The target was a DUF2796 domain-containing protein from Sphaerotilaceae, possibly a single domain of it: MTGAAHAHGDKHEHGVVHLDVAIEGDTLAIQLESPLDSVLGFERQPRTPAERQSVDRMLATLRGGAVLFTPDARGQCRFEDAQLESGLIPTSSTDSVPPKSEHLDVDVAYRFRCTAPAALTTLSHQLFALFPRIQRIDAQVATPKGQSRQVLQRPAAALSLGG

The site spanned several strands and adjoining loops, mixing acidic side chains with alanines and glutamines. An 83-residue minibinder met it with its N-terminal loop and helices 3 and 4, starting from this sequence: MRLRALTYRQIEELFRIAARDALEDGESEALLAIFREFREFLKNGRRSPREAMRFFKEFAFRNFSSERFRKFIMEREALRRRR

The two are predicted to dock like this:
């Protein structure tokens, strides 16, 4: 059933980051999903202090939503929070262990609160600049004006949010 | 507070929410499409929750209006943030 594989869209493609961007009410929501390889360079628990430092830097960079994403200033947005999930986050979590076939990934949900969201036309980003291994961003954008899929190749630094 | 990976039950909840909304909106074609996609989701029991969510998201992008897709994105985020 080789056709079924292509119909499913594989999100664990090294060098590719997936974004879902939505504007609803006064909220600009950005959901990021990436293989760890694309933002870190390895897909296992760190084995050395240097590797631990790399994990900590990657997580800190991903938490910095106001650095990573710059909504169009006309929207008058402020960064509200980022919440992260990855198998590399030290945790006291009670959640089930993922199946063995699942790759190690990182997911982040960012929120911006905007007083003039209808004025948003672009979303600038620093993903290519801050993560050298990312080659392509596959984005799905949905706003009150419509929806689009956008594929950005390195080093494109902005998504369209309208028009 | 950490973002949580979706479980199979949470993915089923997203199907349920989408079907409820399509029914309330009188969108019988959307409702039928959601029902077909849910049956395919159930048939693919060897898939991880991440793979299953990938299929549903792609289906949602192709088959939902912009308004419904925005709601889907926001509902998915809310489920992932839930404690």
């Amino acid at each position: 059933m080789t056709g079924a594989a292509h119909a499913h869209g594989d999100k664990h493609e090294h060098g590719v980051v997936h974004l879902d961007v939505a504007i609803e009410g006064d909220t600009l929501a950005i959901q990021l999903e990436s293989p760890l390889d694309s933002v870190l360079g390895f897909e296992r628990q760190p084995r050395t202090p240097a590797e631990r430092q790399s994990v900590d830097r990657m997580l800190a960079t991903l938490r910095g939503g106001a650095v990573l994403f710059t909504p169009d200033a006309r929207g008058q947005c402020r960064f509200e929070d980022a919440q992260l999930e990855s198998g590399l986050i030290p945790t006291s979590s009670t959640d089930s262990v993922p199946p063995k076939s699942e790759h190690l990934d990182v997911d982040v949900a960012y929120r911006f609160r905007c007083t003039a969201p209808a004025a948003l036309t672009t979303l600038s980003h620093q993903l290519f600049a801050l993560f050298p291994r990312i080659q392509r961003i596959d984005a799905q954008v949905a706003t009150p004006k419509g929806q689009s899929r956008q594929v950005l190749q390195r080093p494109a630094a902005a998504l369209s949010l309208g028009g | 507070m950490r973002l949580r990976a979706l479980t199979y039950r949470q993915i089923e909840e997203l199907f349920r929410i989408a079907a409820r909304d399509a029914l309330e909106d009188g969108e019988s074609e959307a409702l039928l499409a959601i029902f077909r996609e849910f049956r395919e989701f159930l048939k693919n029991g060897r898939r991880s929750p991440r793979e299953a969510m990938r299929f549903f998201k792609e289906f949602a992008f192709r088959n939902f209006s912009s308004e419904r897709f925005r709601k889907f994105i926001m509902e998915r985020e809310a489920l992932r943030r839930r404690r």

All structures and binding changes here were computed, not measured.

## Variant 1

L3R/R4M/A5G/R80H altered the loop and helix 4. L3 had paired backbones with target L84 and packed against its neighbors, R4 and A5 had grazed target E85, and R80 had salt-bridged target D107.

Scoring placed predicted binding far below the start. M4 reached target T91, but R3 kept only target E85 and H80 lost the bridge. Losing the leucine anchor probably contributed.

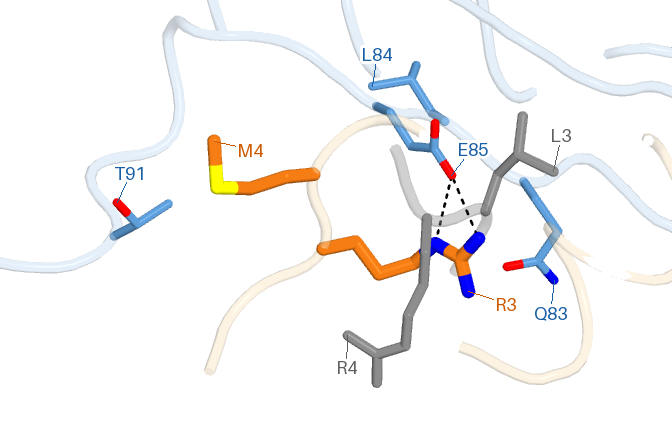
L3R/R4M near target Q83, L84, E85 and T91, with the old binder overlaid on the new pose (old side chains gray, new orange, target blue). Each close-up shows one of several predicted models, with close polar atoms joined by dashes; the text counts only contacts that most of the models share.

## Variant 2

R50K/R76Y replaced two helical arginines. R50 had bridged target E102, D105 and D107, while R76 had bridged target D20 and hydrogen-bonded to Q31.

The interface was predicted to strengthen, making this the current lead. K50 bridged target E85 and D107, Y76 rested against target Q31, and binder R54 picked up target D20. Charge pairing may have improved, though neither swap was isolated.

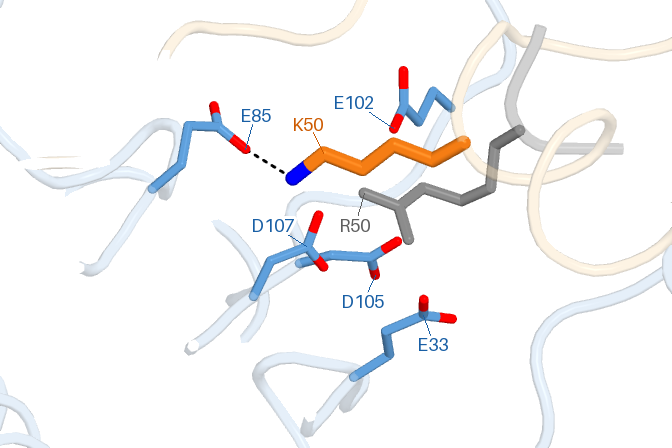
R50K among target E33, E85, E102, D105 and D107.

## Variant 3

F64Y/I73M/M74L/E77K changed helix 4 and the preceding loop. F64 had brushed target Q147, I73 and M74 had covered the strands around target A22 and T27, and E77 had bridged target R111.

The combination seemed very unfavorable to predicted binding. No reliable pose emerged, so repulsion between K77 and target R111 remains only a guess.

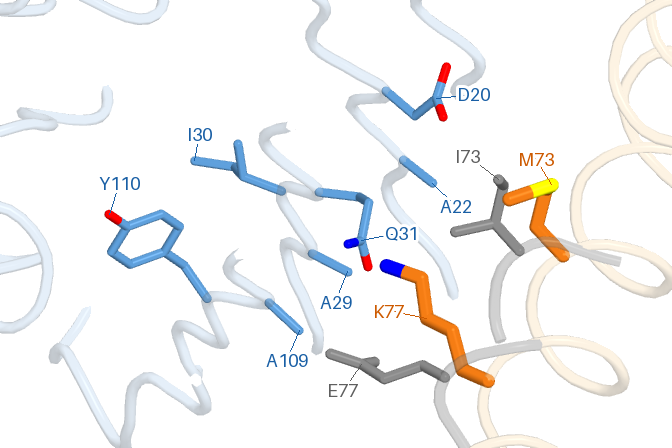
E77K/I73M with target D20, A22, Q31 and A109.

## Variant 4

E51M/R54P/E58D/R81E mainly changed helix 3. E51 and E58 had made little contact, R54 had bridged target D20 and E33, and R81 had bridged target D81.

Our model suggested greatly hindered recognition. D58 gained bridges to target K11 and R149, and E81 paired with target R111 but faced acidic D81. P54 lost both bridges and may have distorted its helix.

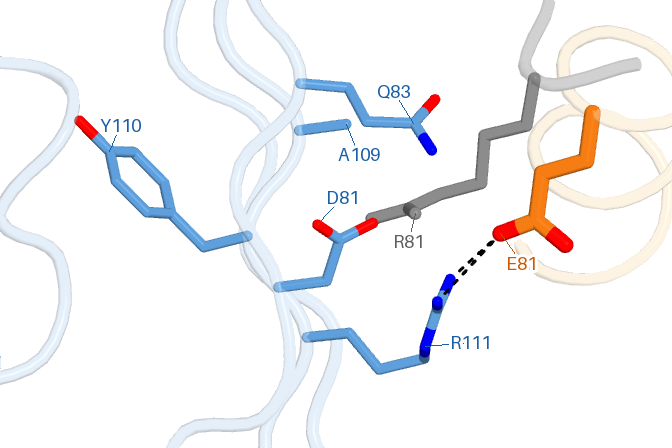
R81E beside target D81, Q83 and R111.

## Variant 5

R2V/R80M removed two charges. In the loop, R2 had touched target I89 and hydrogen-bonded to the P90 backbone; on helix 4, R80 had bridged target E85 and D107.

Computed binding fell far below the current lead. Neither replacement held a contact, and binder L3 lost some packing, suggesting that the neighboring anchor had loosened too.

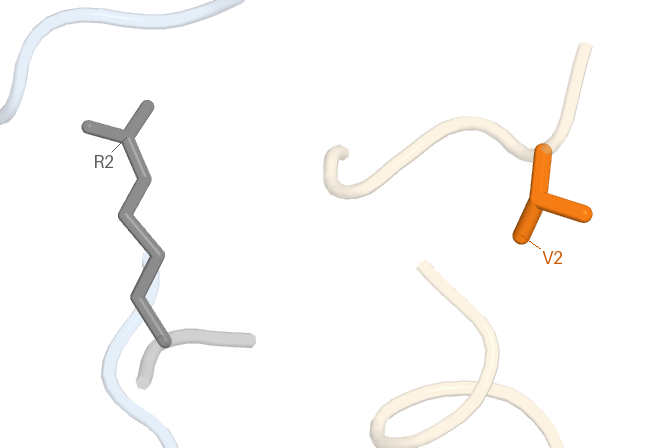
R2V with the old binder overlaid on the new pose and no target residue close enough to draw.

## Variant 6

R4K/A5P/K71R/E77Q changed three marginal contacts and helix 4's E77, which had touched target A109 and bridged R111.

The modelled interface became stronger, and this became the current lead. Q77 hydrogen-bonded to target Q31 and the I30 backbone, P5 met target T91, and K4 and R71 stayed peripheral. A neutral amide may suit this acidic face, and proline may steady the loop, but their contributions were not separated.

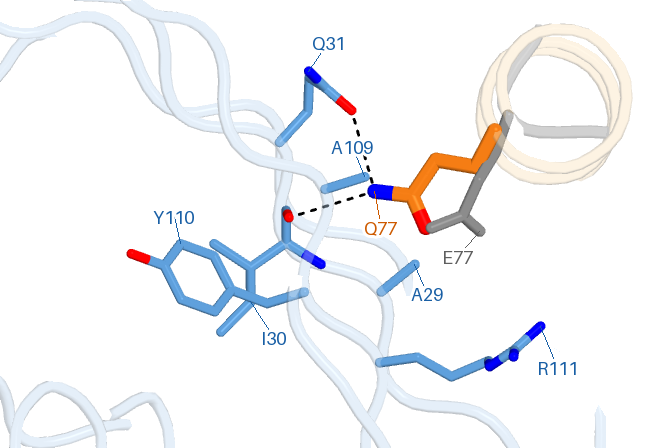
E77Q near target I30, Q31, A109 and R111.

## Variant 7

L3K/K43A replaced the loop leucine lying against target Q83, L84 and A109, plus a helix 2 lysine without steady contacts.

The pair appeared highly unfavorable to computed binding. K3 retained only target Q83, losing the backbone pairing, while A43 stayed uninvolved. As with L3R, a charged side chain seemed a poor substitute for hydrophobic packing.

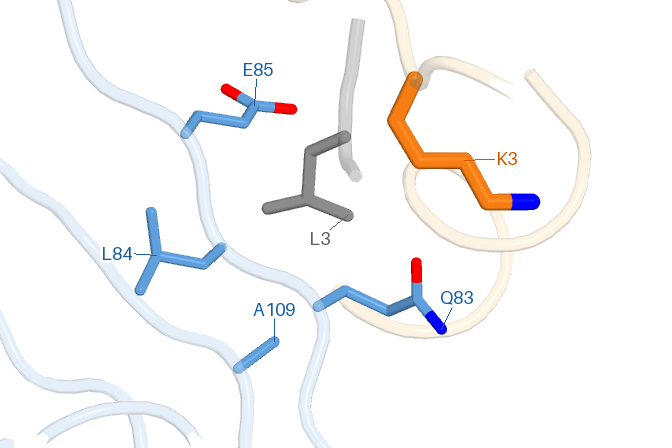
L3K beside target Q83, L84, E85 and A109.

## Variant 8

R2F/Y8A/R54K/F61I spanned the loop and helices 1 and 3. R2 had contacted target I89 and P90, Y8 nothing steadily, R54 target K11, and F61 target Q140 and Q147 through R149.

The model indicated much poorer recognition. F2 moved to target L84 and K54 bridged target D105, but I61 kept only target Q140. Isoleucine probably could not replace the ring's broad coverage.

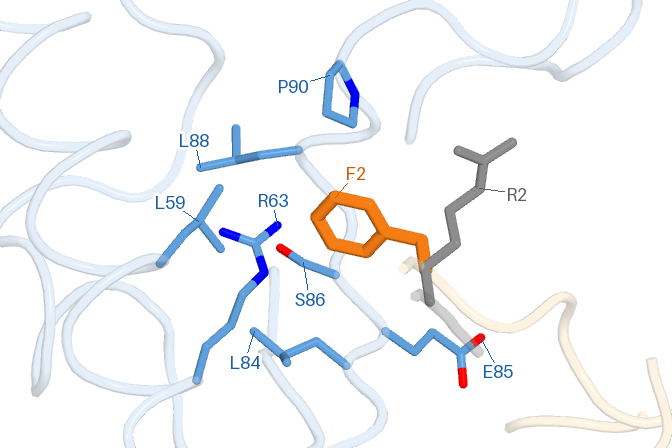
R2F near target L84, E85 and P90.

## Variant 9

R2L/L3K/Y8T/S66P changed the loop's contacts around target I89 and L84, the uninvolved Y8, and helix 4's S66, which had hydrogen-bonded to target T143 and Q147.

Predicted binding ranked far below the current lead. L2 settled around target L59 and L84, and K3 kept backbone pairing, but P66 lost both hydrogen bonds. Those bonds and L3's packing may have outweighed the gains.

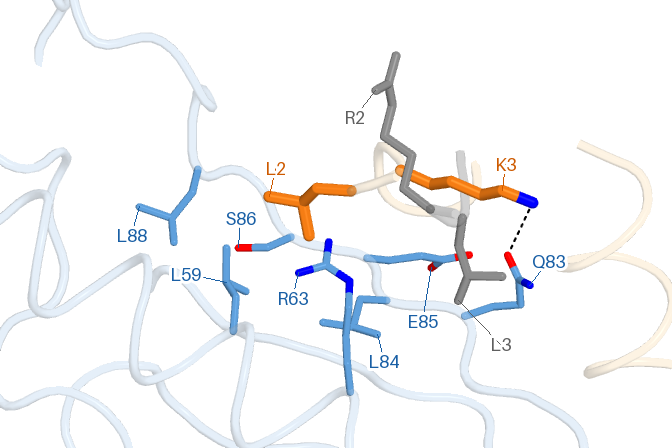
R2L/L3K with target L59, Q83, L84 and S86.

## Variant 10

E51M/K57Y altered helix 3, where E51 had skimmed target G9 and D10, and K57 had bridged target D20.

The interface was predicted to weaken greatly. M51 remained marginal, while Y57 lay against target D20 and Q31. Covering that carboxylate without pairing its charge was probably costly.

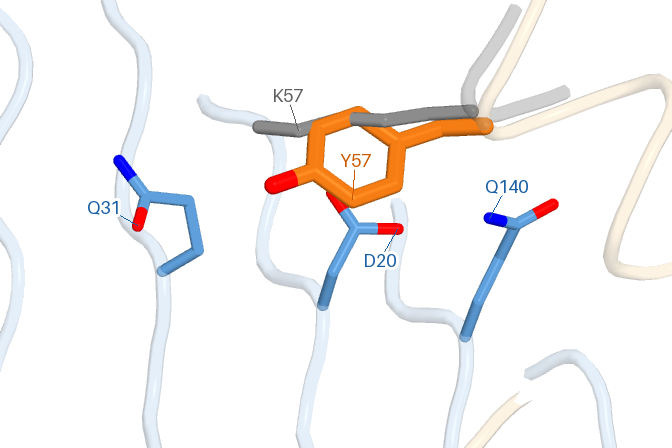
K57Y beside target D20, Q31 and Q140.

## Variant 11

K57R/I73V changed two helical residues meeting target D20: K57 had bridged it, and I73 had packed against it and target A22.

The swaps seemed inconsequential for predicted binding and were not kept. R57 preserved the bridge. V73 touched only target A22, but binder F69 now reached target D20, perhaps compensating.

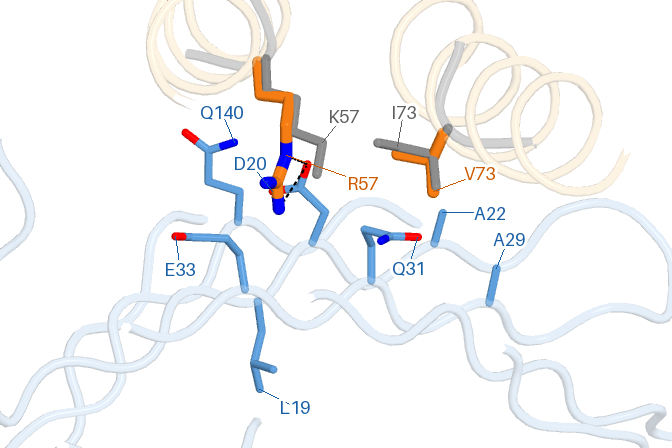
K57R/I73V near target D20, A22 and Q140.

## Variant 12

M1F/E51Q/R54E/R81F changed the loop and both contacting helices. M1 had touched target Q83, E51 had grazed target D10, R54 had met target K11, and R81 had bonded to target D81 and the A109 backbone.

Our model suggested severely impaired recognition. The pose shifted, and L3 lost its pairing with target L84. F81 packed broadly without polar bonds, and E54 approached target E33, so poorer charge matching plausibly contributed.

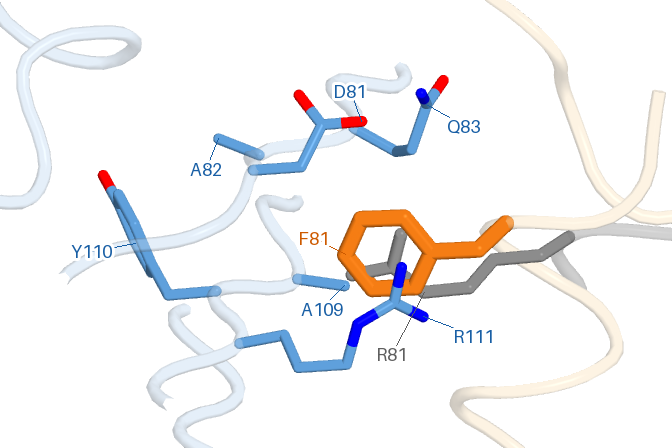
R81F among target D81, Q83, A109 and R111.

## Variant 13

R2V/K57R replaced the loop arginine contacting target I89 and P90, and the lysine bridging target D20.

Computed binding stood about level with the current lead, which was retained. V2 still touched target I89, R57 bridged target D20 and E33, and binder M1 paired with target L84. Unlike in variant 5, valine stayed engaged, so its cost apparently depended on context.

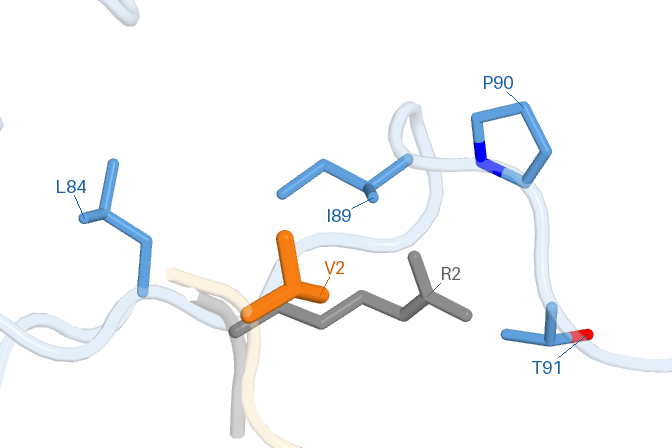
R2V near target L84, I89, P90 and T91.

## Variant 14

R2V/S66P replaced two hydrogen-bond donors to the target backbone, R2 to target P90 and S66 to target T143.

The modelled interface became weaker. V2 kept target I89, while P66 merely rested against target Q147. Proline lacks serine's hydroxyl and backbone NH, which may explain part of the decline.

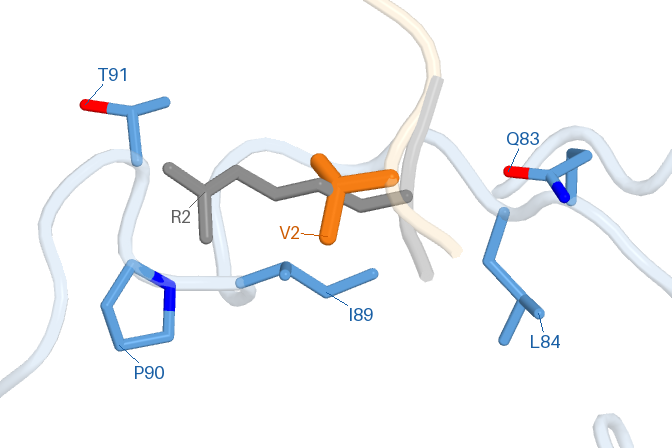
R2V beside target Q83, I89 and P90.

## Variant 15

R2V/N63D again changed the arginine at target I89 and P90, now with a helix 3 asparagine lacking steady contacts.

The pair seemed unfavorable to predicted binding. V2 retained target I89, D63 found no partner, and binder S66 slipped off target G146. These contacts do not clearly explain the loss, though added negative charge might suit this acidic site poorly.

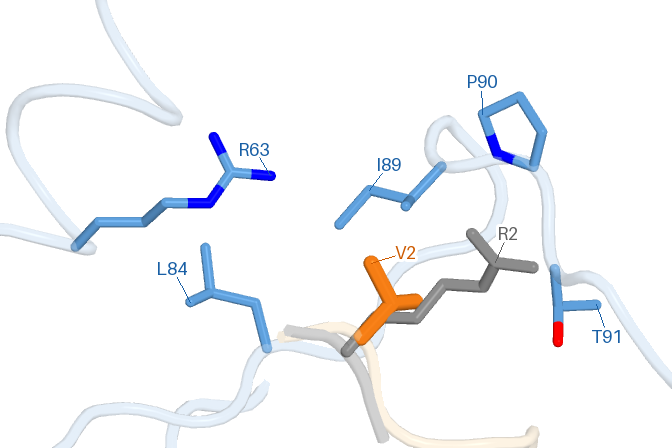
R2V with target L84, I89 and P90.

## Variant 16

K57R/M74L/Y76R/Q77M centered on helix 4. K57 had bridged target D20, M74 had covered target A22, E24, T27 and A29, Y76 had touched target Q31, and Q77 had bonded to target I30 and Q31.

The model predicted far poorer recognition. Both arginines bridged target D20, but L74 kept only target E24 and M77 lost the hydrogen bonds. Extra charge apparently could not replace that fit.

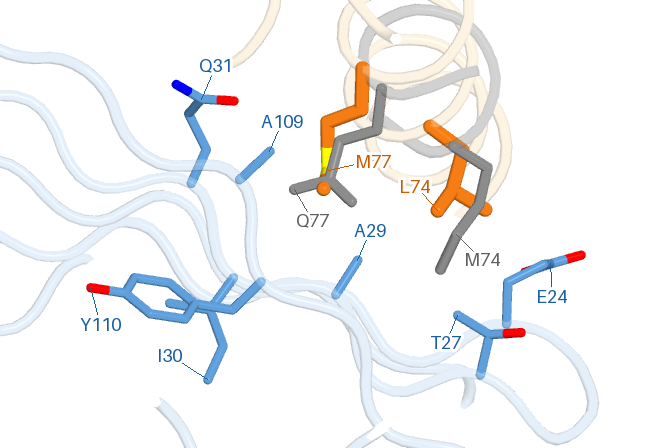
Q77M/M74L near target E24, A29, I30 and Q31.

## What the target wants

The best design carried R4K/A5P/R50K/K71R/R76Y/E77Q, from variants 2 and 6. Its interface was confidently modelled, with predicted binding far better than at the start.

Final sequence: MRLKPLTYRQIEELFRIAARDALEDGESEALLAIFREFREFLKNGRRSPKEAMRFFKEFAFRNFSSERFRRFIMEYQALRRRR

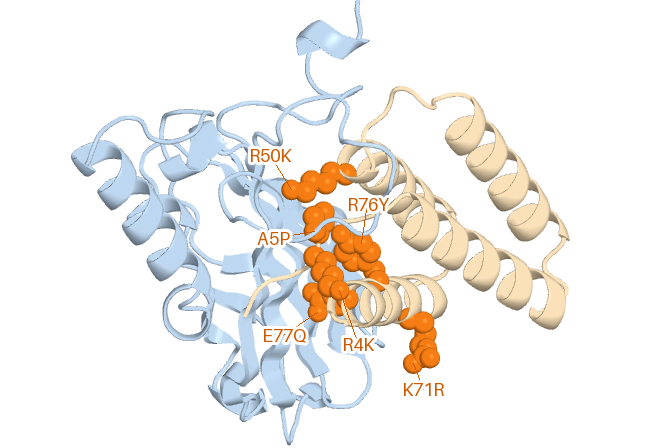
The final complex, with the target pale blue, the binder pale orange and changed side chains as orange spheres.

Although swaps always came in groups, the predictions favor a loop anchored by L3 against target L84, and basic residues at binder positions 50, 57, 80 and 81 facing target E85, D20, D107 and D81, respectively. Lysine or arginine can serve at 57, and arginine is the safer choice at 2.

Across the strands, they favor aromatic F61 and Y76, flexible M74 over the target's alanines, and hydrogen bonds from S66 and Q77. Binder R70 also made extensive contacts around target E24 but was never varied. The predictions discourage charge at binder position 3, proline at 54 or 66, acids facing the target's acids, and trading the salt bridges at 57, 80 or 81 for hydrophobic bulk.